# Substitutions in an antibody Fv against a Dictyostelia NADH dehydrogenase

The starting design was an antibody Fv that sat across a largely helical surface of NADH dehydrogenase from Dictyostelia (the sequence may be a single domain). All structures and outcomes here were computed, and none was measured in the lab.

Target: MEPYSRAELIVSVDSIWSVCERTMYAFEKCKIDNGNDPQACLKYSVSVAGCTQKIMREITKTCKPELDKAVHCVEENNMRTLKCTKETEELFKCFKTNSFEKLVLLIIDLYKN

Starting Fv: VH: QVQLVQSGAEVKKPGSSVKVSCKASGGSIIYMFISWVRQAPGQGLEWMGWITLLKDTANYAQKFQGRVIITADESSNTAYMELNSLKSEDTAVYYCAKLAILLDYGEGDEVTLAFDIWGQGTMVTVSS VL: DIVLTQTPLSLPVSLGDQASISCRSSQSLVNKNGNNQLHWYLQKPGQSPKLLIYKASDRDSGVPDRFSGSGSGTDFTLKISRVEAEDLGVYFCSQTTPQLPITFGAGTKLELK

Modelled complex:
């Protein structure tokens, strides 16, 4: 079950790709190799969903105002992100600054010996 | 798109120090984990440590603790590794390498790290 | 430190052969999410290492389908279905669990007979 609206996902694509690119690439390659059989690539689709959920959780925690502005803009413009470039760029900048720092802190904490 | 370009070969005497640079392009070093890994001639790979500039945090393998200093400079987009009190055993090719951060699916806060981009290597020769 | 033992250390082949390389870990490399923290690199003569396989079985971007990784926990295998000249070099496994330092296998040299 996906807790995020289509508007929330569409405006966050750059943030999701910035972290989940390798996972998404593995899924696309699997689909190409297996004729788009969803059963054949289930491992990779689960990985994409999980990575996406983690990124959306971080955006919601640390960039909620920017997310809401971008969502509002695309909902007013029939889901056309090209009409909302300023808002989506501000969201991505917020994500890079705030959410990447949390990942670095997570890694530092996990690798503390 | 990201590339790491290292400084040139060095010949050093025992007891001296070497400082190798690693200039990043195609991305800002502040958003990278940069490791240093060495390879003695005909030998395997040995991790020396890493740095993340965002938190100005470096971790070193215990073998090198006290002899290695890993730093980075955002304005020049360059990481550095300094190895002190050189011995003949330190003769090796020294690589900088960027760690990719791969988020795992599932419960808990888990990440996977893997080296996705490597510099071309810097030969450091220590001869007595 | 986690010890990675590769076998064989030298693997002479003819072009078109199947090749199989083993990496055995002194400790389990699986994380809490079931992902193995084991990766494969190829170092061609005179070059730096390049990522081939991450998380035991996922091919990096641009890596041909003839490369496959398998295994879990402590025992891992890299297979090349049909060796080509560009595949010659030294193969390393590496682990990136939170137990620092990051460690590597001693390498397997894939070379022509």
């Amino acid at each position: 079950m996906e807790p995020y609206s289509r508007a929330e996902l569409i405006v966050s694509v750059d943030s999701i790709w910035s972290v989940c690119e390798r996972t998404m690439y593995a899924f696309e390659k699997c689909k190409i190799d297996n004729g788009n059989d969803p059963q054949a690539c289930l491992k990779y689709s689960v990985s994409v969903a999980g990575c996406t959920q983690k990124i959306m959780r971080e955006i919601t925690k640390t960039c909620k105002p920017e997310l809401d502005k971008a969502v509002h803009c695309v909902e007013e413009n029939n889901m056309r992100t090209l009409k909302c470039t300023k808002e989506t760029e501000e969201l991505f900048k917020c994500f890079k600054t705030n959410s990447f720092e949390k990942l670095v802190l997570l890694i530092i904490d996990l690798y503390k010996n | 798109q990201v590339q790491l370009v290292q400084s040139g070969a060095e010949v050093k005497k025992p007891g001296s120090s070497v400082k190798v640079s690693c200039k990043a392009s195609g991305g800002s070093i502040i958003y990278m984990f940069i490791s240093w890994v060495r390879q003695a001639p005909g030998q395997g790979l040995e991790w020396m440590g890493w740095i993340t500039l965002l938190k100005d945090t470096a971790n070193y393998a215990q073998k090198f603790q006290g002899r290695v200093i890993i730093t980075a400079d955002e304005s020049s987009n360059t990481a550095y590794m300094e190895l002190n009190s050189l011995k003949s055993e330190d003769t090796a090719v020294y690589y900088c390498a960027k760690l990719a951060i791969l988020l795992d699916y599932g419960e808990g806060d888990e990440v996977t790290l893997a080296f996705d981009i490597w510099g071309q290597g810097t030969m450091v020769t220590v001869s007595s | 430190d986690i010890v990675l033992t590769q076998t064989p250390l030298s693997l002479p082949v003819s072009l078109g052969d199947q090749a199989s390389i083993s990496c055995r870990s002194s400790q389990s490399l699986v994380n809490k999410n079931g992902n193995n923290q084991l990766h494969w690199y190829l170092q061609k003569p005179g070059q730096s290492p390049k990522l081939l396989i991450y998380k035991a079985s996922d091919r990096d971007s641009g890596v041909p389908d003839r490369f496959s990784g398998s295994g879990s926990g402590t025992d891992f295998t890299l297979k090349i279905s049909r060796v080509e000249a560009e595949d010659l070099g030294v193969y390393f496994c590496s682990q990136t669990t939170p137990q620092l330092p990051i460690t590597f296998g001693a390498g397997t040299k894939l070379e022509l007979k």

Numbering runs sequentially along each chain and follows no antibody scheme.

Heavy Tyr31, Phe33, Trp50, Leu54 and Ile101 covered a hydrophobic stretch formed by target Phe100, Val104, Ile107 and Tyr111, with CDR-L3 also meeting that tyrosine. CDR-H3 reached across to target Val19, Cys51 and Ile55. Around CDR-L2 the interface was more polar, with salt bridges to target Arg22, Lys29, Asp33 and Lys43.

Each candidate was built on and compared with the baseline, meaning the best design up to that point.

## Heavy Leu113→Asn

Heavy Leu113, in CDR-H3, rested against target Ile107 and Tyr111. Changing it to asparagine weakened predicted binding, and the leucine stayed.

The asparagine could not be placed reliably. A polar amide was probably a poor replacement for a hydrocarbon side chain on this greasy surface.

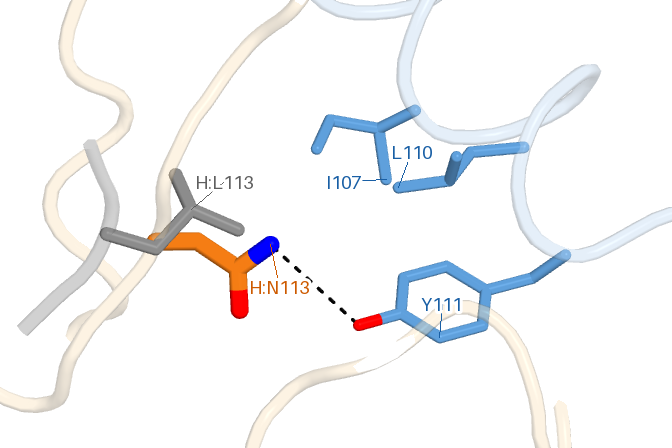
Heavy Leu113→Asn beside target Ile107, Leu110 and Tyr111, with the old side chain gray, the new one orange and target residues blue. In every panel, a dashed line is a polar contact in that particular model; the discussion ignores those that don't recur across predictions.

## Heavy Asp104→Ala

Heavy Asp104, also in CDR-H3, only grazed target Lys54. With alanine swapped in, the candidate was predicted to bind much like the baseline and was not kept.

Alanine made no consistent contact, and elsewhere light Asp65 lost its salt bridge to target Lys29. The heavy-chain aspartate apparently contributed little at this stage.

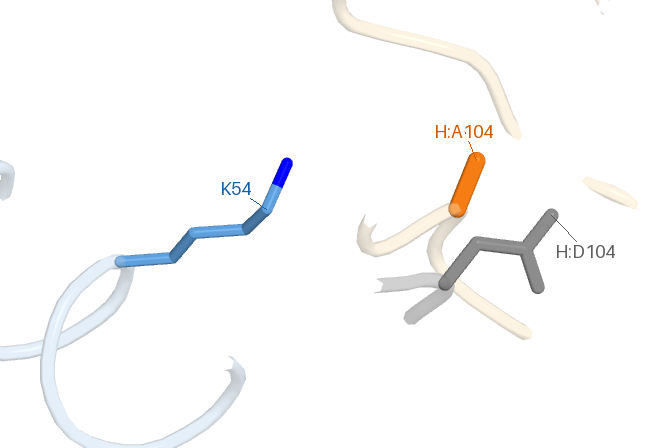
Heavy Asp104→Ala near target Lys54.

## Heavy Ala100→Val

Heavy Ala100 in CDR-H3 lay just within reach of target Arg22. With valine there, binding was expected to persist essentially unchanged, so alanine remained.

Valine likewise only brushed the arginine. Heavy Tyr31 gained a hydrogen bond to target Thr97, without evident benefit.

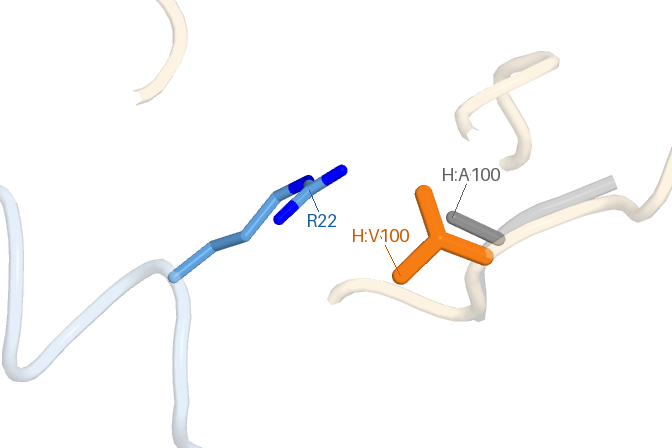
Heavy Ala100→Val near target Arg22.

## Light Arg59→Asp

Light Arg59 in CDR-L2 formed a salt bridge with target Asp33 but sat near the positive charge of target Lys29. After the switch to aspartate, the modelled Fv held on about as tightly as the baseline, and arginine was retained.

Aspartate paired with target Lys29 instead. With opposite charges side by side on the target, the reversal probably just traded partners.

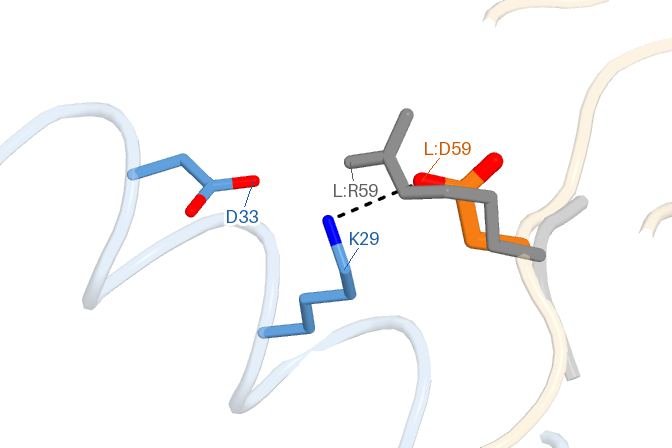
Light Arg59→Asp with target Lys29 and Asp33.

## Light Leu100→Ile

Light Leu100 in CDR-L3 leaned on target Tyr111. Isoleucine left predicted binding about the same and was not adopted.

It met the same tyrosine, while light Pro98 picked up target Leu110. Either isomer seemed able to supply the hydrophobic contact.

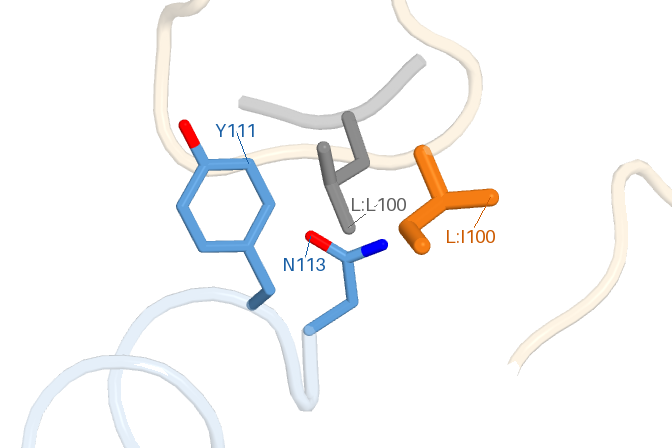
Light Leu100→Ile with target Tyr111 and Asn113.

## Heavy Leu103→Val

Heavy Leu103 in CDR-H3 nestled among target Val19, Cys51, Lys54 and Ile55. With valine in its place, computed binding ended up level with the baseline, which stayed as it was.

Valine touched target Leu103 instead of those residues. That alternative hydrophobic contact may have offset the loss.

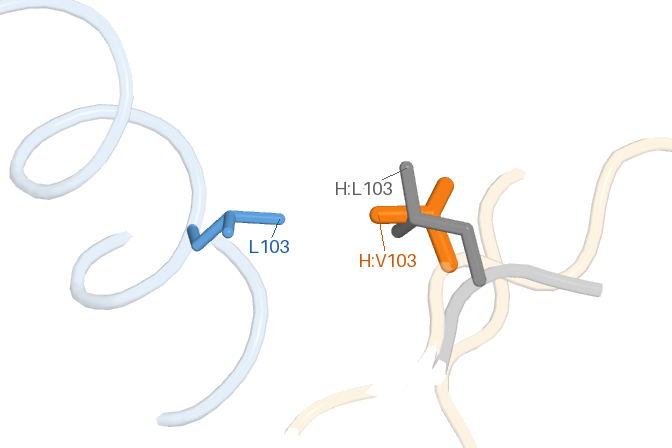
Heavy Leu103→Val near target Leu103, with the old binder superimposed on the new pose.

## Light Asp58→Trp

Light Asp58 in CDR-L2 made a salt bridge to target Lys43. When tryptophan was introduced, binding was predicted to strengthen, and this candidate became the baseline.

The indole lay against target Ala26, Lys43, Tyr44 and Ser47, and the backbone of heavy Gly108 gained a hydrogen bond to target Lys54. Covering this patch with a broad ring was probably worth more than an ion pair competing with water.

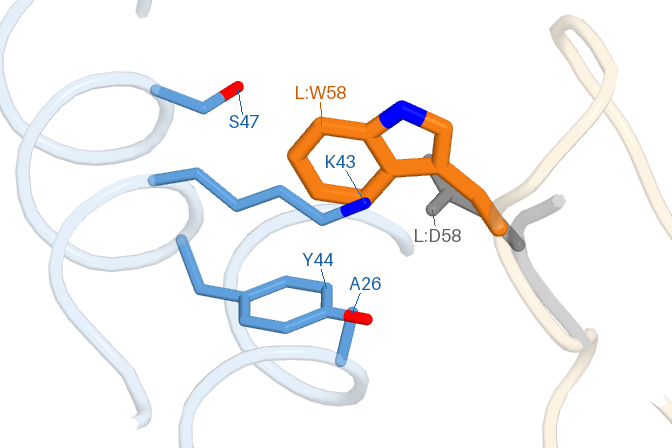
Light Asp58→Trp with target Ala26, Lys43, Tyr44 and Ser47.

## Heavy Leu102→Tyr

Heavy Leu102 in CDR-H3 sat against target Arg22. After substitution with tyrosine, the Fv was predicted to grip more loosely than the baseline, so leucine stayed.

Tyrosine still touched the arginine, and the contacts did not explain the loss. Its longer, stiffer side chain may have fitted less comfortably.

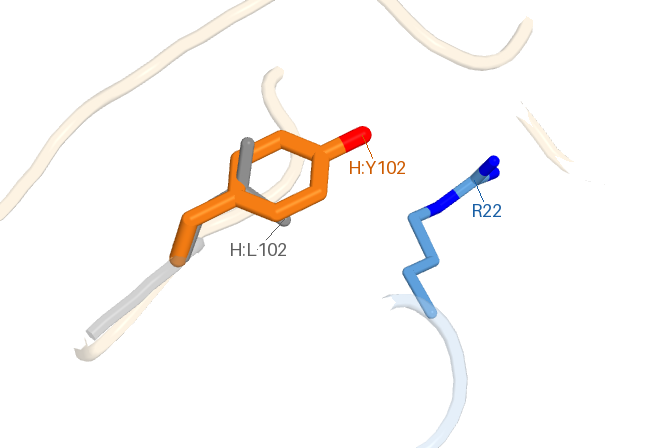
Heavy Leu102→Tyr beside target Arg22.

## Light Trp58→Ala

Light Trp58 covered target Ala26, Lys43, Tyr44 and Ser47. Swapping in alanine gave a weaker predicted binder, and tryptophan was kept.

Alanine had no lasting contact with the target, and heavy Asp116 stopped packing against target Arg22. This suggested that the earlier gain depended on the ring itself, beyond simply removing a negative charge.

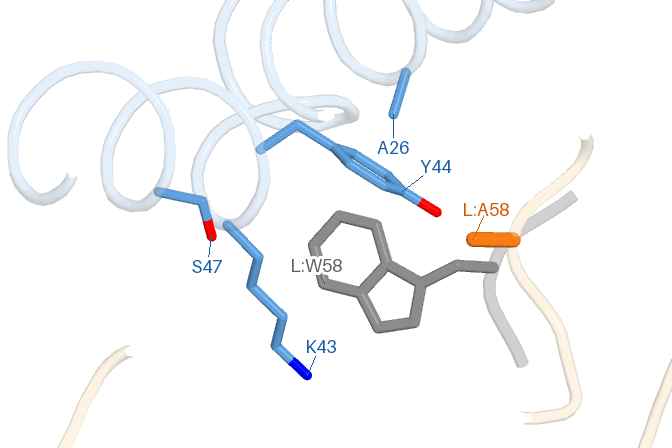
Light Trp58→Ala with target Ala26, Lys43, Tyr44 and Ser47.

## Light Pro98→Arg

Light Pro98 in CDR-L3 touched target Tyr111. With arginine there, the interaction was expected to strengthen, and the substitution was carried forward.

Arginine lay along target Leu110 and Tyr111 without forming a salt bridge, so its reach may have mattered more than its charge. The heavy chain also adjusted: Tyr31, Phe33 and Leu54 gained contact with target Glu101, Ile108 and Leu105 respectively, while heavy Lys55 lost its salt bridge to target Glu101. The benefit may therefore not have been purely local.

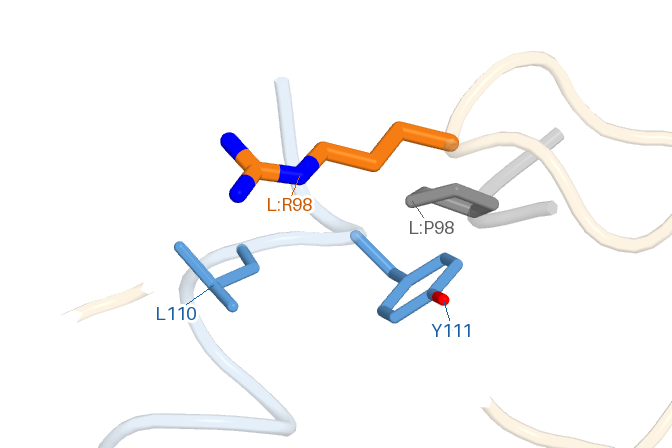
Light Pro98→Arg with target Leu110 and Tyr111.

## Heavy Asn59→Tyr

Heavy Asn59 in CDR-H2 had no regular partner on the target. After the change to tyrosine, the modelled grip was about as tight as the baseline's, and asparagine remained.

The ring only skimmed target Asn113 at the end of the chain, probably burying too little surface to matter.

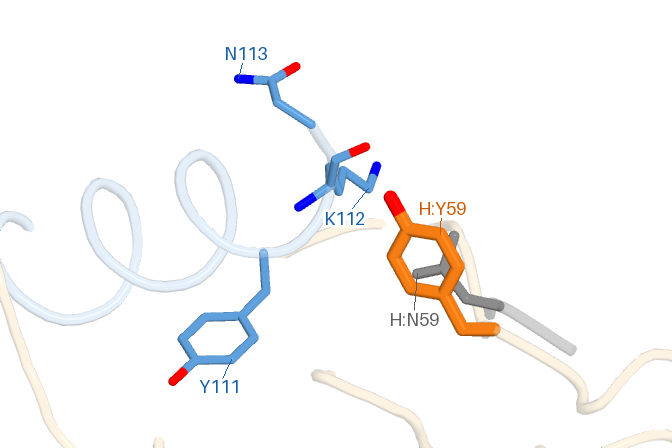
Heavy Asn59→Tyr near target Tyr111, Lys112 and Asn113.

## Heavy Val111→Ile

Heavy Val111 in CDR-H3 pressed against target Ile107. Isoleucine weakened predicted binding sharply and was dropped.

The local contact survived, but heavy Lys55 lost a salt bridge to target Asp109, and light Ser57 lost its hydrogen bond to target Lys43. One extra carbon in a snug site may have shifted the whole Fv, although the contacts did not clearly account for so large a loss.

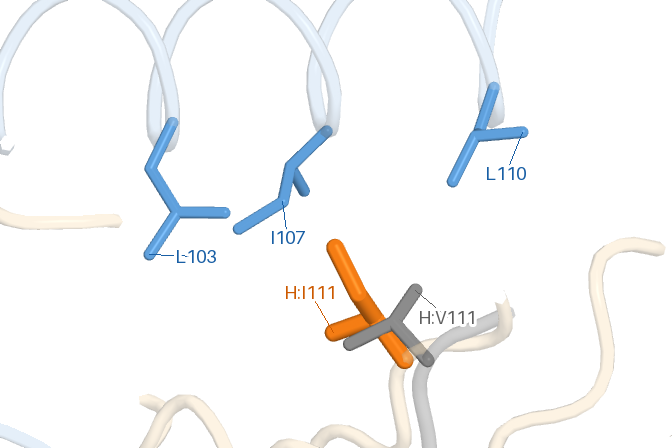
Heavy Val111→Ile with target Leu103, Ile107 and Leu110.

## Light Ser61→Met

Light Ser61 in CDR-L2 touched target Tyr25. With methionine swapped in, the candidate ended up a stronger predicted binder and became the baseline.

Methionine kept that contact and extended to target Glu21, while light Asp60 settled against target Arg22. The longer, flexible side chain likely covered helix surface that serine could not reach.

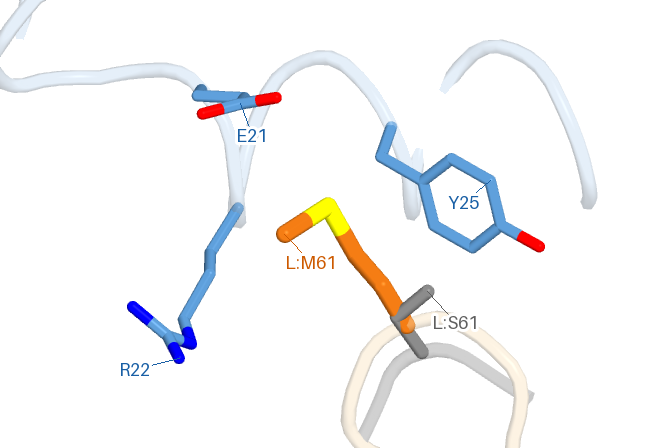
Light Ser61→Met with target Glu21, Arg22 and Tyr25.

## Heavy Gly108→Asp

Heavy Gly108 in CDR-H3 made only glancing contact with target Lys54 and Arg57. When aspartate replaced it, computed binding strengthened, and the substitution was kept.

The carboxylate formed a salt bridge with target Arg57, and light Arg98 regained a contact with target Tyr111 that had lapsed. An acid plausibly suited this basic patch, where glycine had offered no side chain.

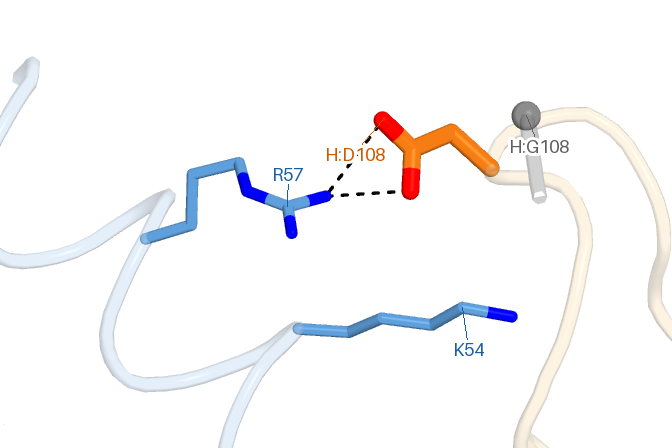
Heavy Gly108→Asp with target Lys54 and Arg57.

## Heavy Asn59→Arg

By now heavy Asn59 lightly brushed target Asn113. After the change to arginine, the Fv was expected to hold on more loosely than the baseline, so asparagine stayed.

Arginine hydrogen-bonded to the backbone of target Tyr111 and Asn113, which on its own would not explain a loss. Those bonds may not have repaid the cost of desolvating a charge and ordering the chain end.

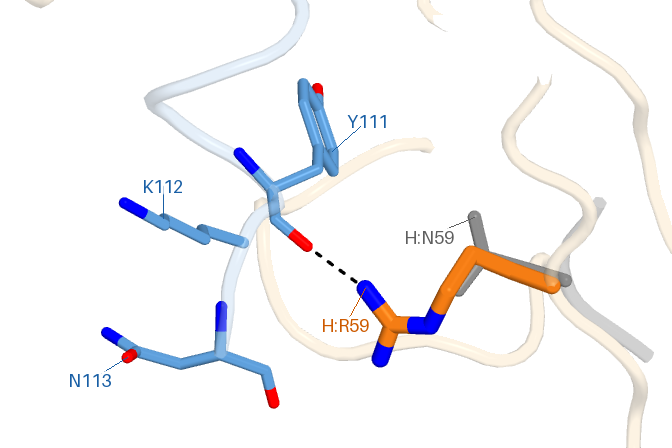
Heavy Asn59→Arg near target Tyr111, Lys112 and Asn113.

## Light Trp58→Asp

In this baseline, light Trp58 rested on target Ala26, Tyr44 and Ser47. Restoring the original aspartate greatly weakened predicted binding, and tryptophan remained.

Aspartate scarcely reached target Tyr44 and did not recover its salt bridge to target Lys43. Heavy Leu103 also lost target Ile55, and light Arg98 lost target Tyr111, suggesting that the ring helped seat the wider interface.

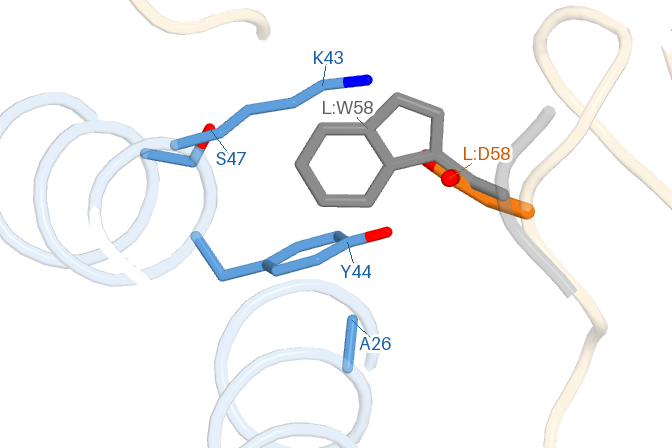
Light Trp58→Asp with target Ala26, Lys43, Tyr44 and Ser47.

## The resulting design

The best design combined light Asp58→Trp, Ser61→Met and Pro98→Arg with heavy Gly108→Asp. It was predicted to bind far better than the starting Fv, with a confidently modelled interface.

Final Fv: VH: QVQLVQSGAEVKKPGSSVKVSCKASGGSIIYMFISWVRQAPGQGLEWMGWITLLKDTANYAQKFQGRVIITADESSNTAYMELNSLKSEDTAVYYCAKLAILLDYGEDDEVTLAFDIWGQGTMVTVSS VL: DIVLTQTPLSLPVSLGDQASISCRSSQSLVNKNGNNQLHWYLQKPGQSPKLLIYKASWRDMGVPDRFSGSGSGTDFTLKISRVEAEDLGVYFCSQTTRQLPITFGAGTKLELK

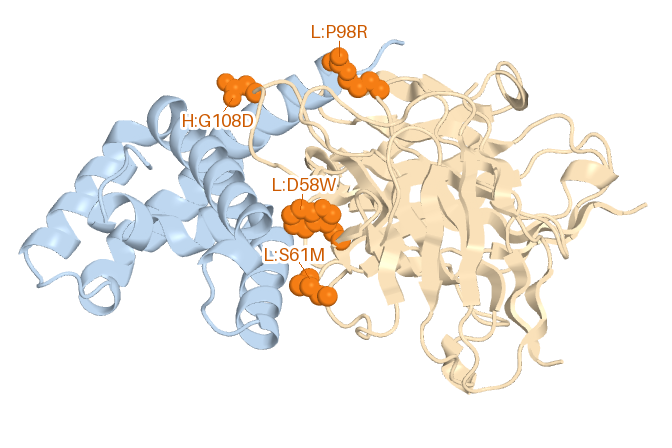
The whole final complex, with the target pale blue, the binder pale orange and side chains that differ from the start as orange spheres.

## What this target wants from a binder

The predictions favored preserving the hydrophobic contacts along target Phe100 to Tyr111. Heavy Tyr31, Phe33, Trp50, Leu54 and Ile101 lined that stretch but were never varied. Alongside them, heavy Val111 and Leu113 were best left alone, and light position 100 accepted leucine or isoleucine. Heavy position 103 tolerated leucine or valine, while heavy Asp116 and light Asp60 supplied acidic partners for target Arg22.

The predicted gains came from extending this footprint: a large aromatic at light 58 against target Ala26, Tyr44 and Ser47, methionine at light 61 over target Glu21 and Tyr25, arginine at light 98 along target Leu110 and Tyr111, and an acid at heavy 108 facing target Arg57.

The predictions disfavored alanine or aspartate at light 58, a polar amide at heavy 113, added bulk at heavy 102 or 111, and arginine at heavy 59. A new hydrogen bond or salt bridge did not guarantee better modelled binding, and even a substitution as conservative as valine to isoleucine could be costly.